The target was a STAS domain-containing protein from Shewanella, possibly just one domain of it: MLEFVTQGDRCKLVGELSQQAVVQHWPKVDGLIGNQVNNLDLSGLIYSDTAGIALLIHLCGLATQAGRTLTLHSAPAQLQKLIGLYDLQDFFVEEAQ

The starting binder was a nanobody (VHH): QVQLVESGGGLVQAGGSLRLSCAASGSTFNIKLMGWYRQAPGKQRELVATITRRGMTGYADSVKGRFTISRDNAKNTVYLQMNSLKPEDTAVYYCRHQAATSYYRIDYWGQGTQVTVSS

The site ran from the end of a target helix (Gly61 to Ala66) through the following loop (Gly67 to Thr69) into a strand at Thr71, and included Asn38 and the stretch from Asp87 to Phe92. The nanobody's CDR2 covered the helix and the Asp90/Phe91 patch, CDR1 lay against the loop, and CDR3 supplied hydrogen bonds around Thr69. Numbering is sequential along each chain, not by an antibody scheme. All the structures and outcomes here were computed, and none was measured in an experiment.

The first design, F29R/T101I, was predicted to be helpful. In CDR1, Phe29 had made no lasting contact, whereas Arg29 formed a salt bridge with the target's Glu94. In CDR3, Thr101 had only grazed the target's Val93, and Ile101 stayed clear. Nearby, the binder's Ala100 left Thr69, its Tyr103 settled against Asn39 and His73, and its Arg105 gained a hydrogen bond to Asn39. Either the new charge pair or the CDR3 adjustment could explain the gain. This became the working design.

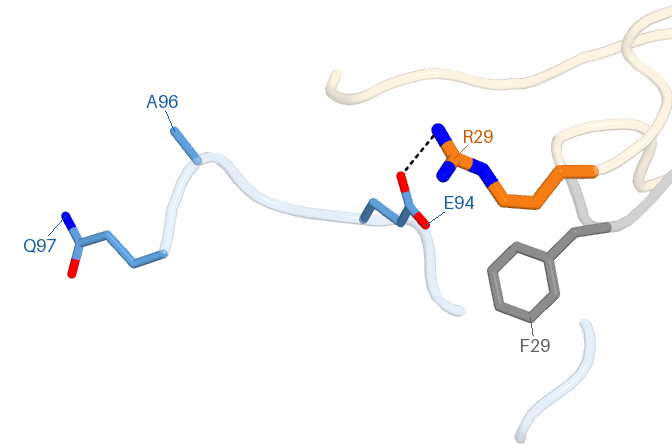
F29R near the target's Glu94, Ala96 and Gln97, with the old side chain in gray, the new one in orange and target residues in blue. These views use one predicted model apiece and draw its polar contacts as dashes; some don't hold up in repeat predictions, and the text doesn't count them.

Y103H, in CDR3, left predicted binding about the same. Histidine lay against the target's Arg10, Asn39 and His73, as tyrosine had, and added a hydrogen bond to Asn39. The binder's Ser102 also picked up bonds to Glu94 and Glu95, while its Arg105 drew back from Asn38. The extra bonds brought no net benefit, and the mutation was not kept.

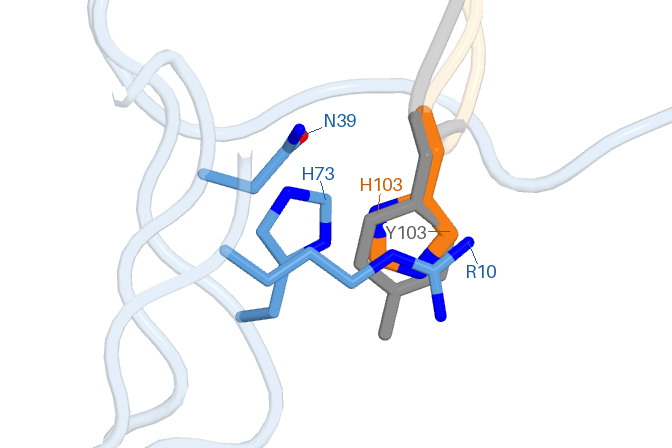
Y103H with the target's Arg10, Asn39 and His73.

The predicted effect of K32T/T57N was negative. In CDR1, Lys32 had rested against the target's Thr69 and Val93 and hydrogen-bonded to the backbone of Phe92. The shorter threonine managed only a hydrogen bond to Thr69. Position 57, in CDR2, stayed peripheral, brushing the target's Thr64 before and Gln65 after. Losing the lysine's reach may have mattered, but neither mutation was isolated.

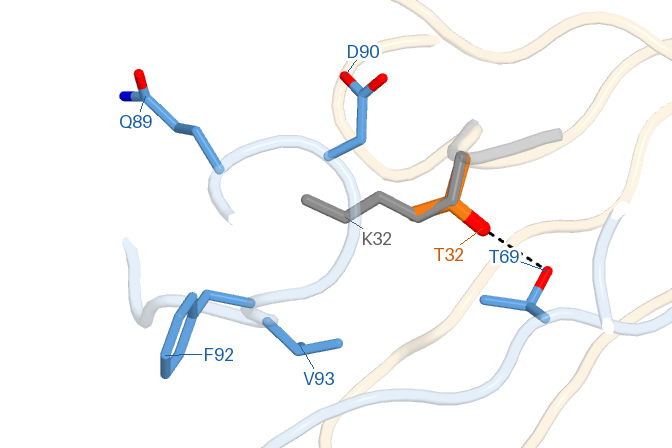
K32T with the target's Thr69, Phe92 and Val93.

L33P/R105D was predicted to be very harmful, and the nanobody could no longer be placed reliably on the target. Leu33 of CDR1 had covered the target's Gly67 and Arg68. Arg105 had hydrogen-bonded to the backbones of Asn38 and Thr69, and to Asn39 and Thr71. A short, negative aspartate cannot stand in for that long hydrogen-bond donor, and proline may have distorted CDR1. Either could have been enough.

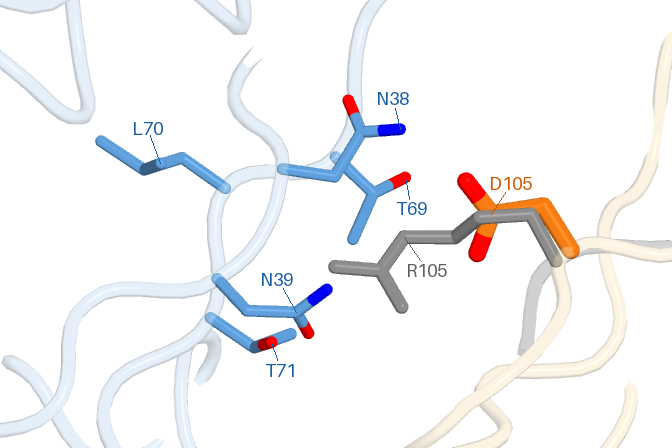
R105D overlaid on the earlier design's pose, with the target's Asn38, Asn39, Thr69 and Thr71.

R29K was predicted to be harmless, though no improvement. Lysine preserved the positive charge but did not hold the salt bridge to the target's Glu94. That suggests the bridge itself contributed little, and cautions against crediting it with the earlier gain. The working design retained Arg29.

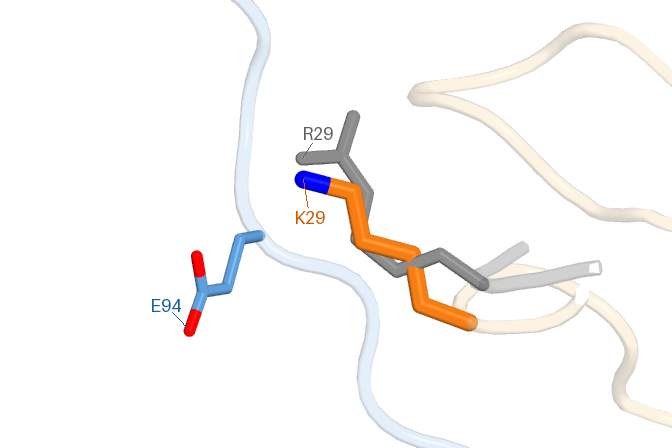
R29K with the target's Glu94.

With K32E, predicted binding was essentially unchanged. The glutamate gave up the lysine's contacts with the target's Thr69, Phe92 and Val93, and the binder's Arg54 lost its salt bridge to Asp87. However, the binder's Ile31 moved against Thr71, Phe91 and Phe92, which may have compensated. Lysine stayed in the working design, but it was evidently not indispensable, so its loss alone is an incomplete explanation for K32T/T57N.

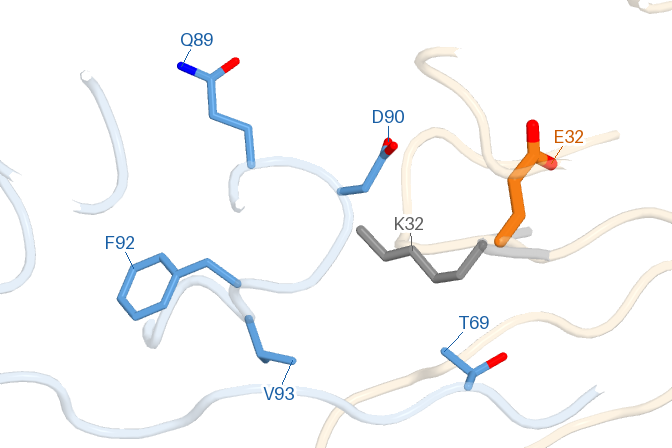
K32E with the target's Thr69, Phe92 and Val93.

M56F/Y103S/R105S had a strongly negative predicted effect, leaving no credible model of the complex. Met56 of CDR2 had fitted against the target's Gly61, Thr64 and Phe91, where a rigid ring might fit less easily than a flexible chain. The serines meanwhile removed the ring lying on Asn39 and His73 and the arginine reaching to Asn38 and Thr69. The damage could not be assigned to any one mutation.

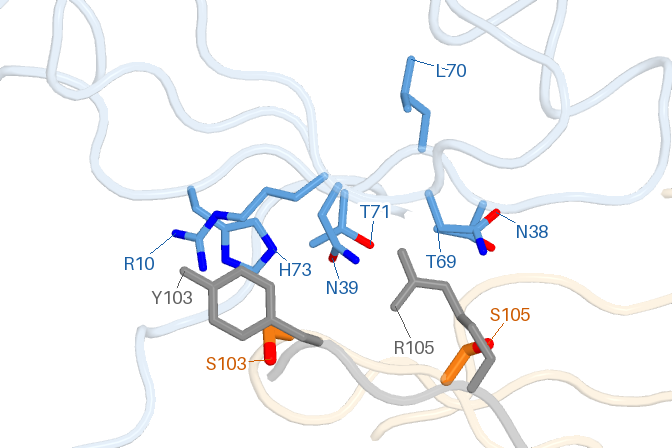
R105S and Y103S with the target's Asn38, Asn39, Thr69, Thr71 and His73.

G58W made predicted binding much weaker, and no dependable binding geometry emerged. Gly58 of CDR2 had only skimmed Gln65 on the target helix. That light contact probably did not mean there was spare room: tryptophan may have collided with the helix or disturbed the binder's own structure.

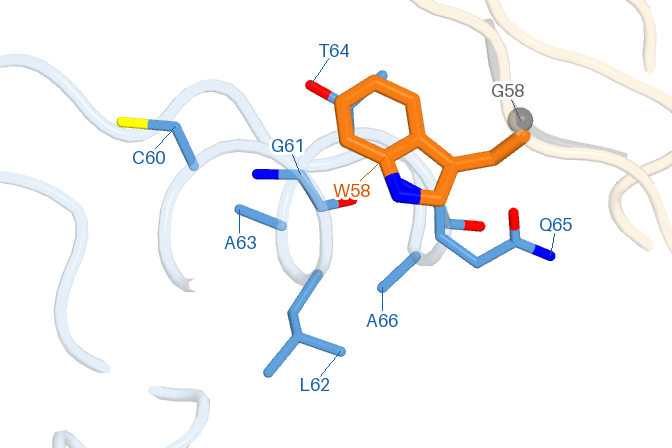
G58W overlaid on the earlier design's pose, beside the target's Thr64, Gln65 and Ala66.

Y103S on its own had a neutral predicted effect and was not adopted at this point. Serine lost the ring's contacts with the target's Arg10 and His73 and only brushed Asn39. As with histidine here, the binder's Ser102 formed a main-chain hydrogen bond with Glu94. The ring thus looked dispensable, which points to M56F, R105S or the combination as the trouble in the earlier triple mutant.

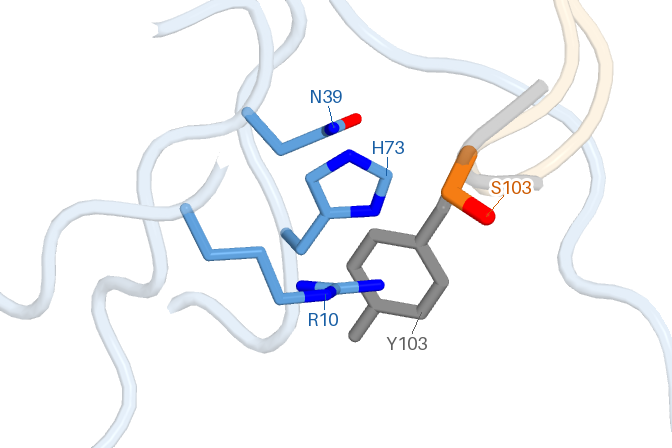
Y103S with the target's Arg10, Asn39 and His73.

For T50P/G55D/Y103S, predicted binding was stronger. In CDR2, Thr50 had hydrogen-bonded to the backbone of the target's Thr64, and proline instead sat snugly against that residue. Gly55 had been just within reach of Asp90, while Asp55 made no persistent contact, and Ser103 touched the target only lightly.

The neighbors rearranged too. The binder's Thr52 moved from Asp90 to Thr64, its Lys32 bonded to the Asp90 backbone, and its Arg54 exchanged the Asp87 salt bridge for a bond to that residue's backbone. Since Y103S alone had been neutral, the CDR2 mutations probably contributed, perhaps by reseating the loop on the helix. All three were carried into the working design.

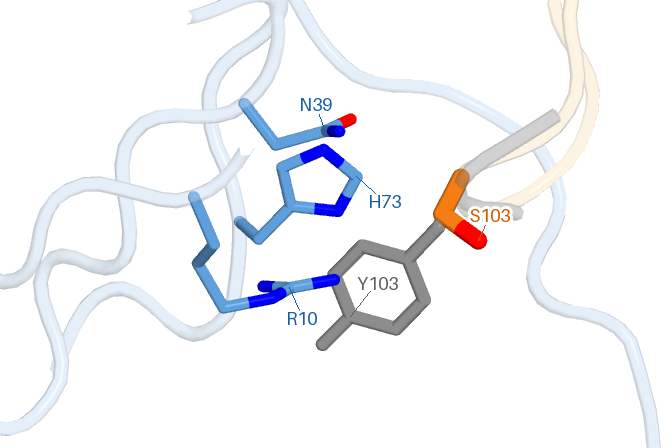
Y103S with the target's Arg10, Asn39 and His73.

S102T, in CDR3, was predicted to be highly harmful. In the working design, Ser102 paired backbone to backbone with the target's Glu94 and lay against Glu95 and Ala96. Threonine lost that pairing and made only glancing contacts, from Asn39 and His73 across to Glu94. Its extra methyl group, branching close to the backbone, may have prevented the close approach the pairing needs.

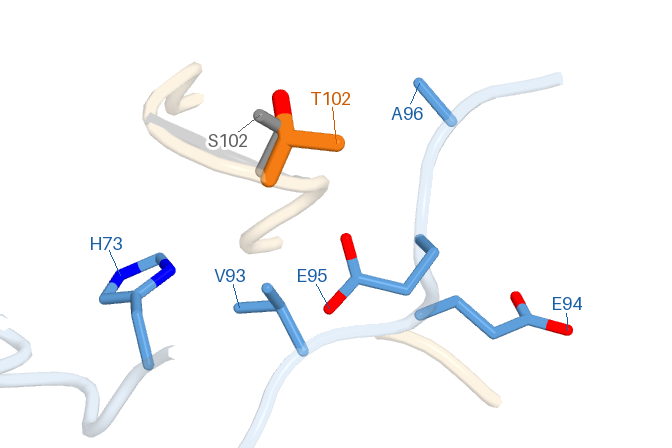
S102T with the target's His73, Glu94, Glu95 and Ala96.

Predicted binding was far weaker for R29N/Q98S, and the nanobody docked differently. Asn29 lost the salt bridge to the target's Glu94. In CDR3, Gln98 had hydrogen-bonded to Thr69, but Ser98 ended up against Phe91. Because R29K had shed the same bridge without penalty, the shortening of Gln98 is the more tempting explanation, although asparagine also removed the charge that lysine had kept.

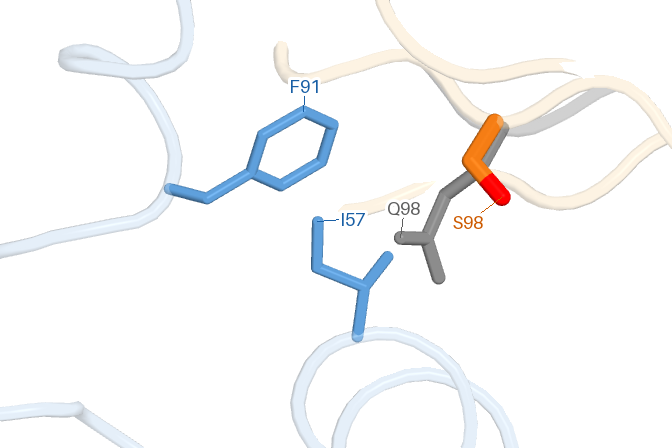
Q98S with the target's Ile57 and Phe91, the old binder overlaid on the new pose.

L33N/M56H also had a large negative predicted effect, with no trustworthy placement of the binder. Leu33 had covered the target's Gly67 and Arg68, and Met56 now lay against Cys60 and Phe91. Both replacements were more polar and presumably suited these close, largely nonpolar contacts poorly, though their separate effects are unknown.

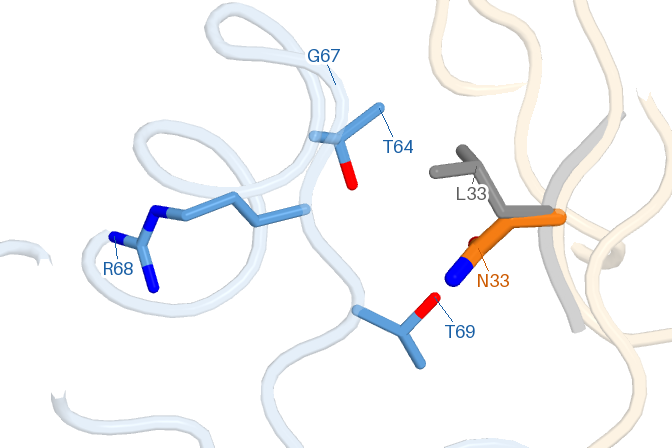
L33N overlaid on the earlier design's pose, with the target's Thr64, Gly67, Arg68 and Thr69.

R54S, in CDR2, weakened predicted binding sharply. Arg54 had stretched across the target's Asp90 and Phe91 to bond with the backbone of Asp87. Serine only grazed Tyr86, the binder shifted, and its Arg105 lost the bond to Asn39. The Asp87 salt bridge had already gone without harm, so arginine's value probably lay in its length, backbone bonding and general attraction to this acidic patch.

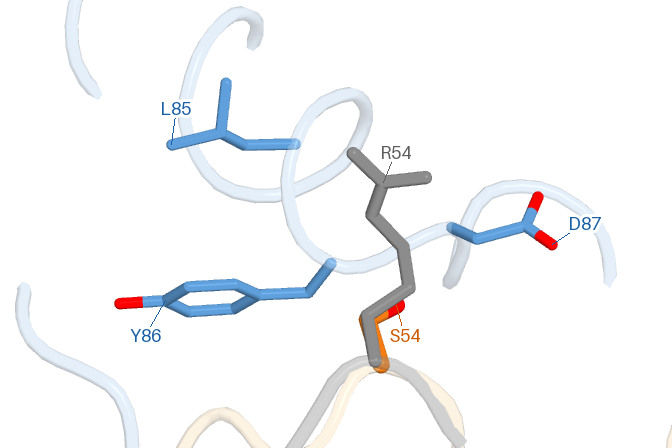
R54S with the target's Leu85, Tyr86 and Asp87, the old binder overlaid on the new pose.

K32R/R54M/R105N was predicted to be harmful. Arg32 lay against the target's Thr69 and Val93 but lacked the lysine's bonds to the Asp90 and Phe92 backbones. Met54 kept contact with Asp90 only. Asn105 still touched Asn38 and bonded to the Thr69 backbone, but lost the other bonds arginine had made. The binder's Gln98 and Ser103 gained hydrogen bonds, while its Arg29 left Glu94. Partial preservation of contacts may explain why the loss was smaller than with serine at 54.

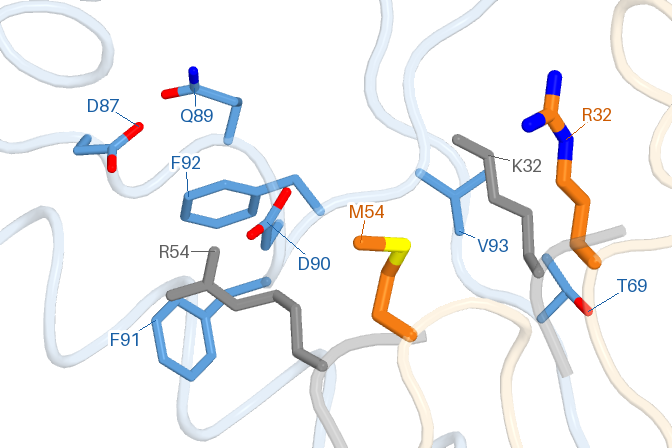
K32R and R54M with the target's Thr69, Asp87, Asp90, Phe91 and Phe92.

The predicted effect of R53L/Q98N/R105G was severely negative, and the complex could not be modelled with confidence. Arg53 of CDR2 had been only marginally in contact with the target's Asp90. Asparagine shortened the side chain with which Gln98 reached Thr69, and glycine removed Arg105's side chain altogether. Weakening both CDR3 attachments around Thr69 is a plausible cause, though the lost charge at 53 could have contributed.

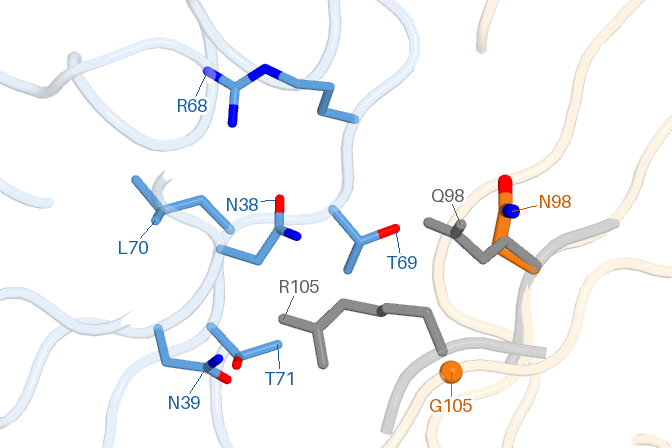
R105G and Q98N overlaid on the earlier design's pose, with the target's Asn38, Asn39, Thr69 and Thr71.

T52H, in CDR2, had a positive predicted effect. Threonine had touched only the target's Thr64, whereas the histidine ring spanned Thr64 and Phe91. The binder's Leu33 also gained contact with Thr64, and its Arg53 formed a salt bridge with Asp90. The larger side chain seems to have filled space between the helix and Phe91, and the mutation was kept.

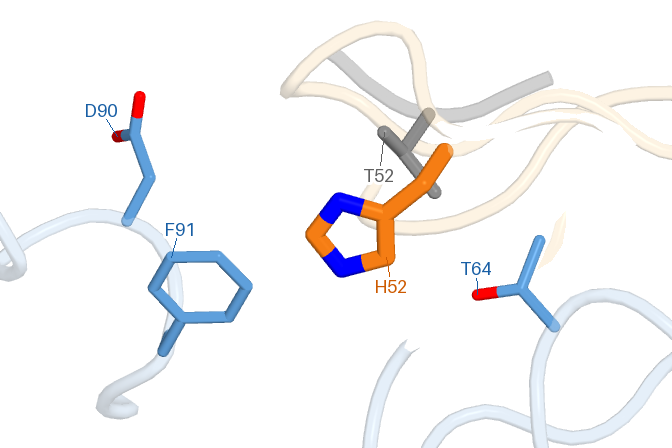
T52H with the target's Thr64, Asp90 and Phe91.

That design was the best overall, carrying F29R/T50P/T52H/G55D/T101I/Y103S, and its predicted binding was much stronger than the starting nanobody's, with a confidently modelled interface: QVQLVESGGGLVQAGGSLRLSCAASGSTRNIKLMGWYRQAPGKQRELVAPIHRRDMTGYADSVKGRFTISRDNAKNTVYLQMNSLKPEDTAVYYCRHQAAISSYRIDYWGQGTQVTVSS

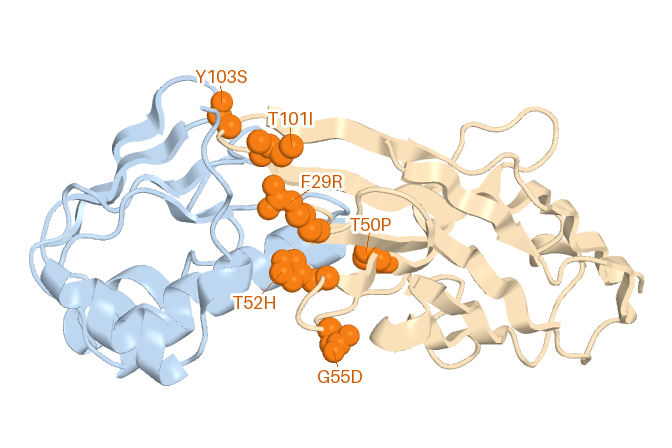
The whole final complex, with the target in pale blue, the binder in pale orange and side chains that differ from the start as orange spheres.

The predictions favor a binder that fits closely over the target's Thr64 and Phe91. Histidine at binder position 52 has the most direct support, while Pro50, Leu33 and Met56 supply nonpolar contact around it but were never tested singly. Beside the target's Asp87 and Asp90, the models favor a long, positive side chain at 54, with Arg53 adding a salt bridge. Around the target's Asn38, Asn39, Thr69 and Thr71, they favor long hydrogen-bond donors, Gln98 and Arg105. Every design that shortened either fared worse, although always alongside other mutations.

Binder position 102 appears to need a small, unbranched residue such as serine to pair with the backbone of the target's Glu94. Positions 29, 32 and 103 each tolerated some substitution, and a salt bridge or added hydrogen bond did not by itself ensure a predicted gain. The clearest things to avoid are bulk at 58, branching at 102 and a short side chain at 54.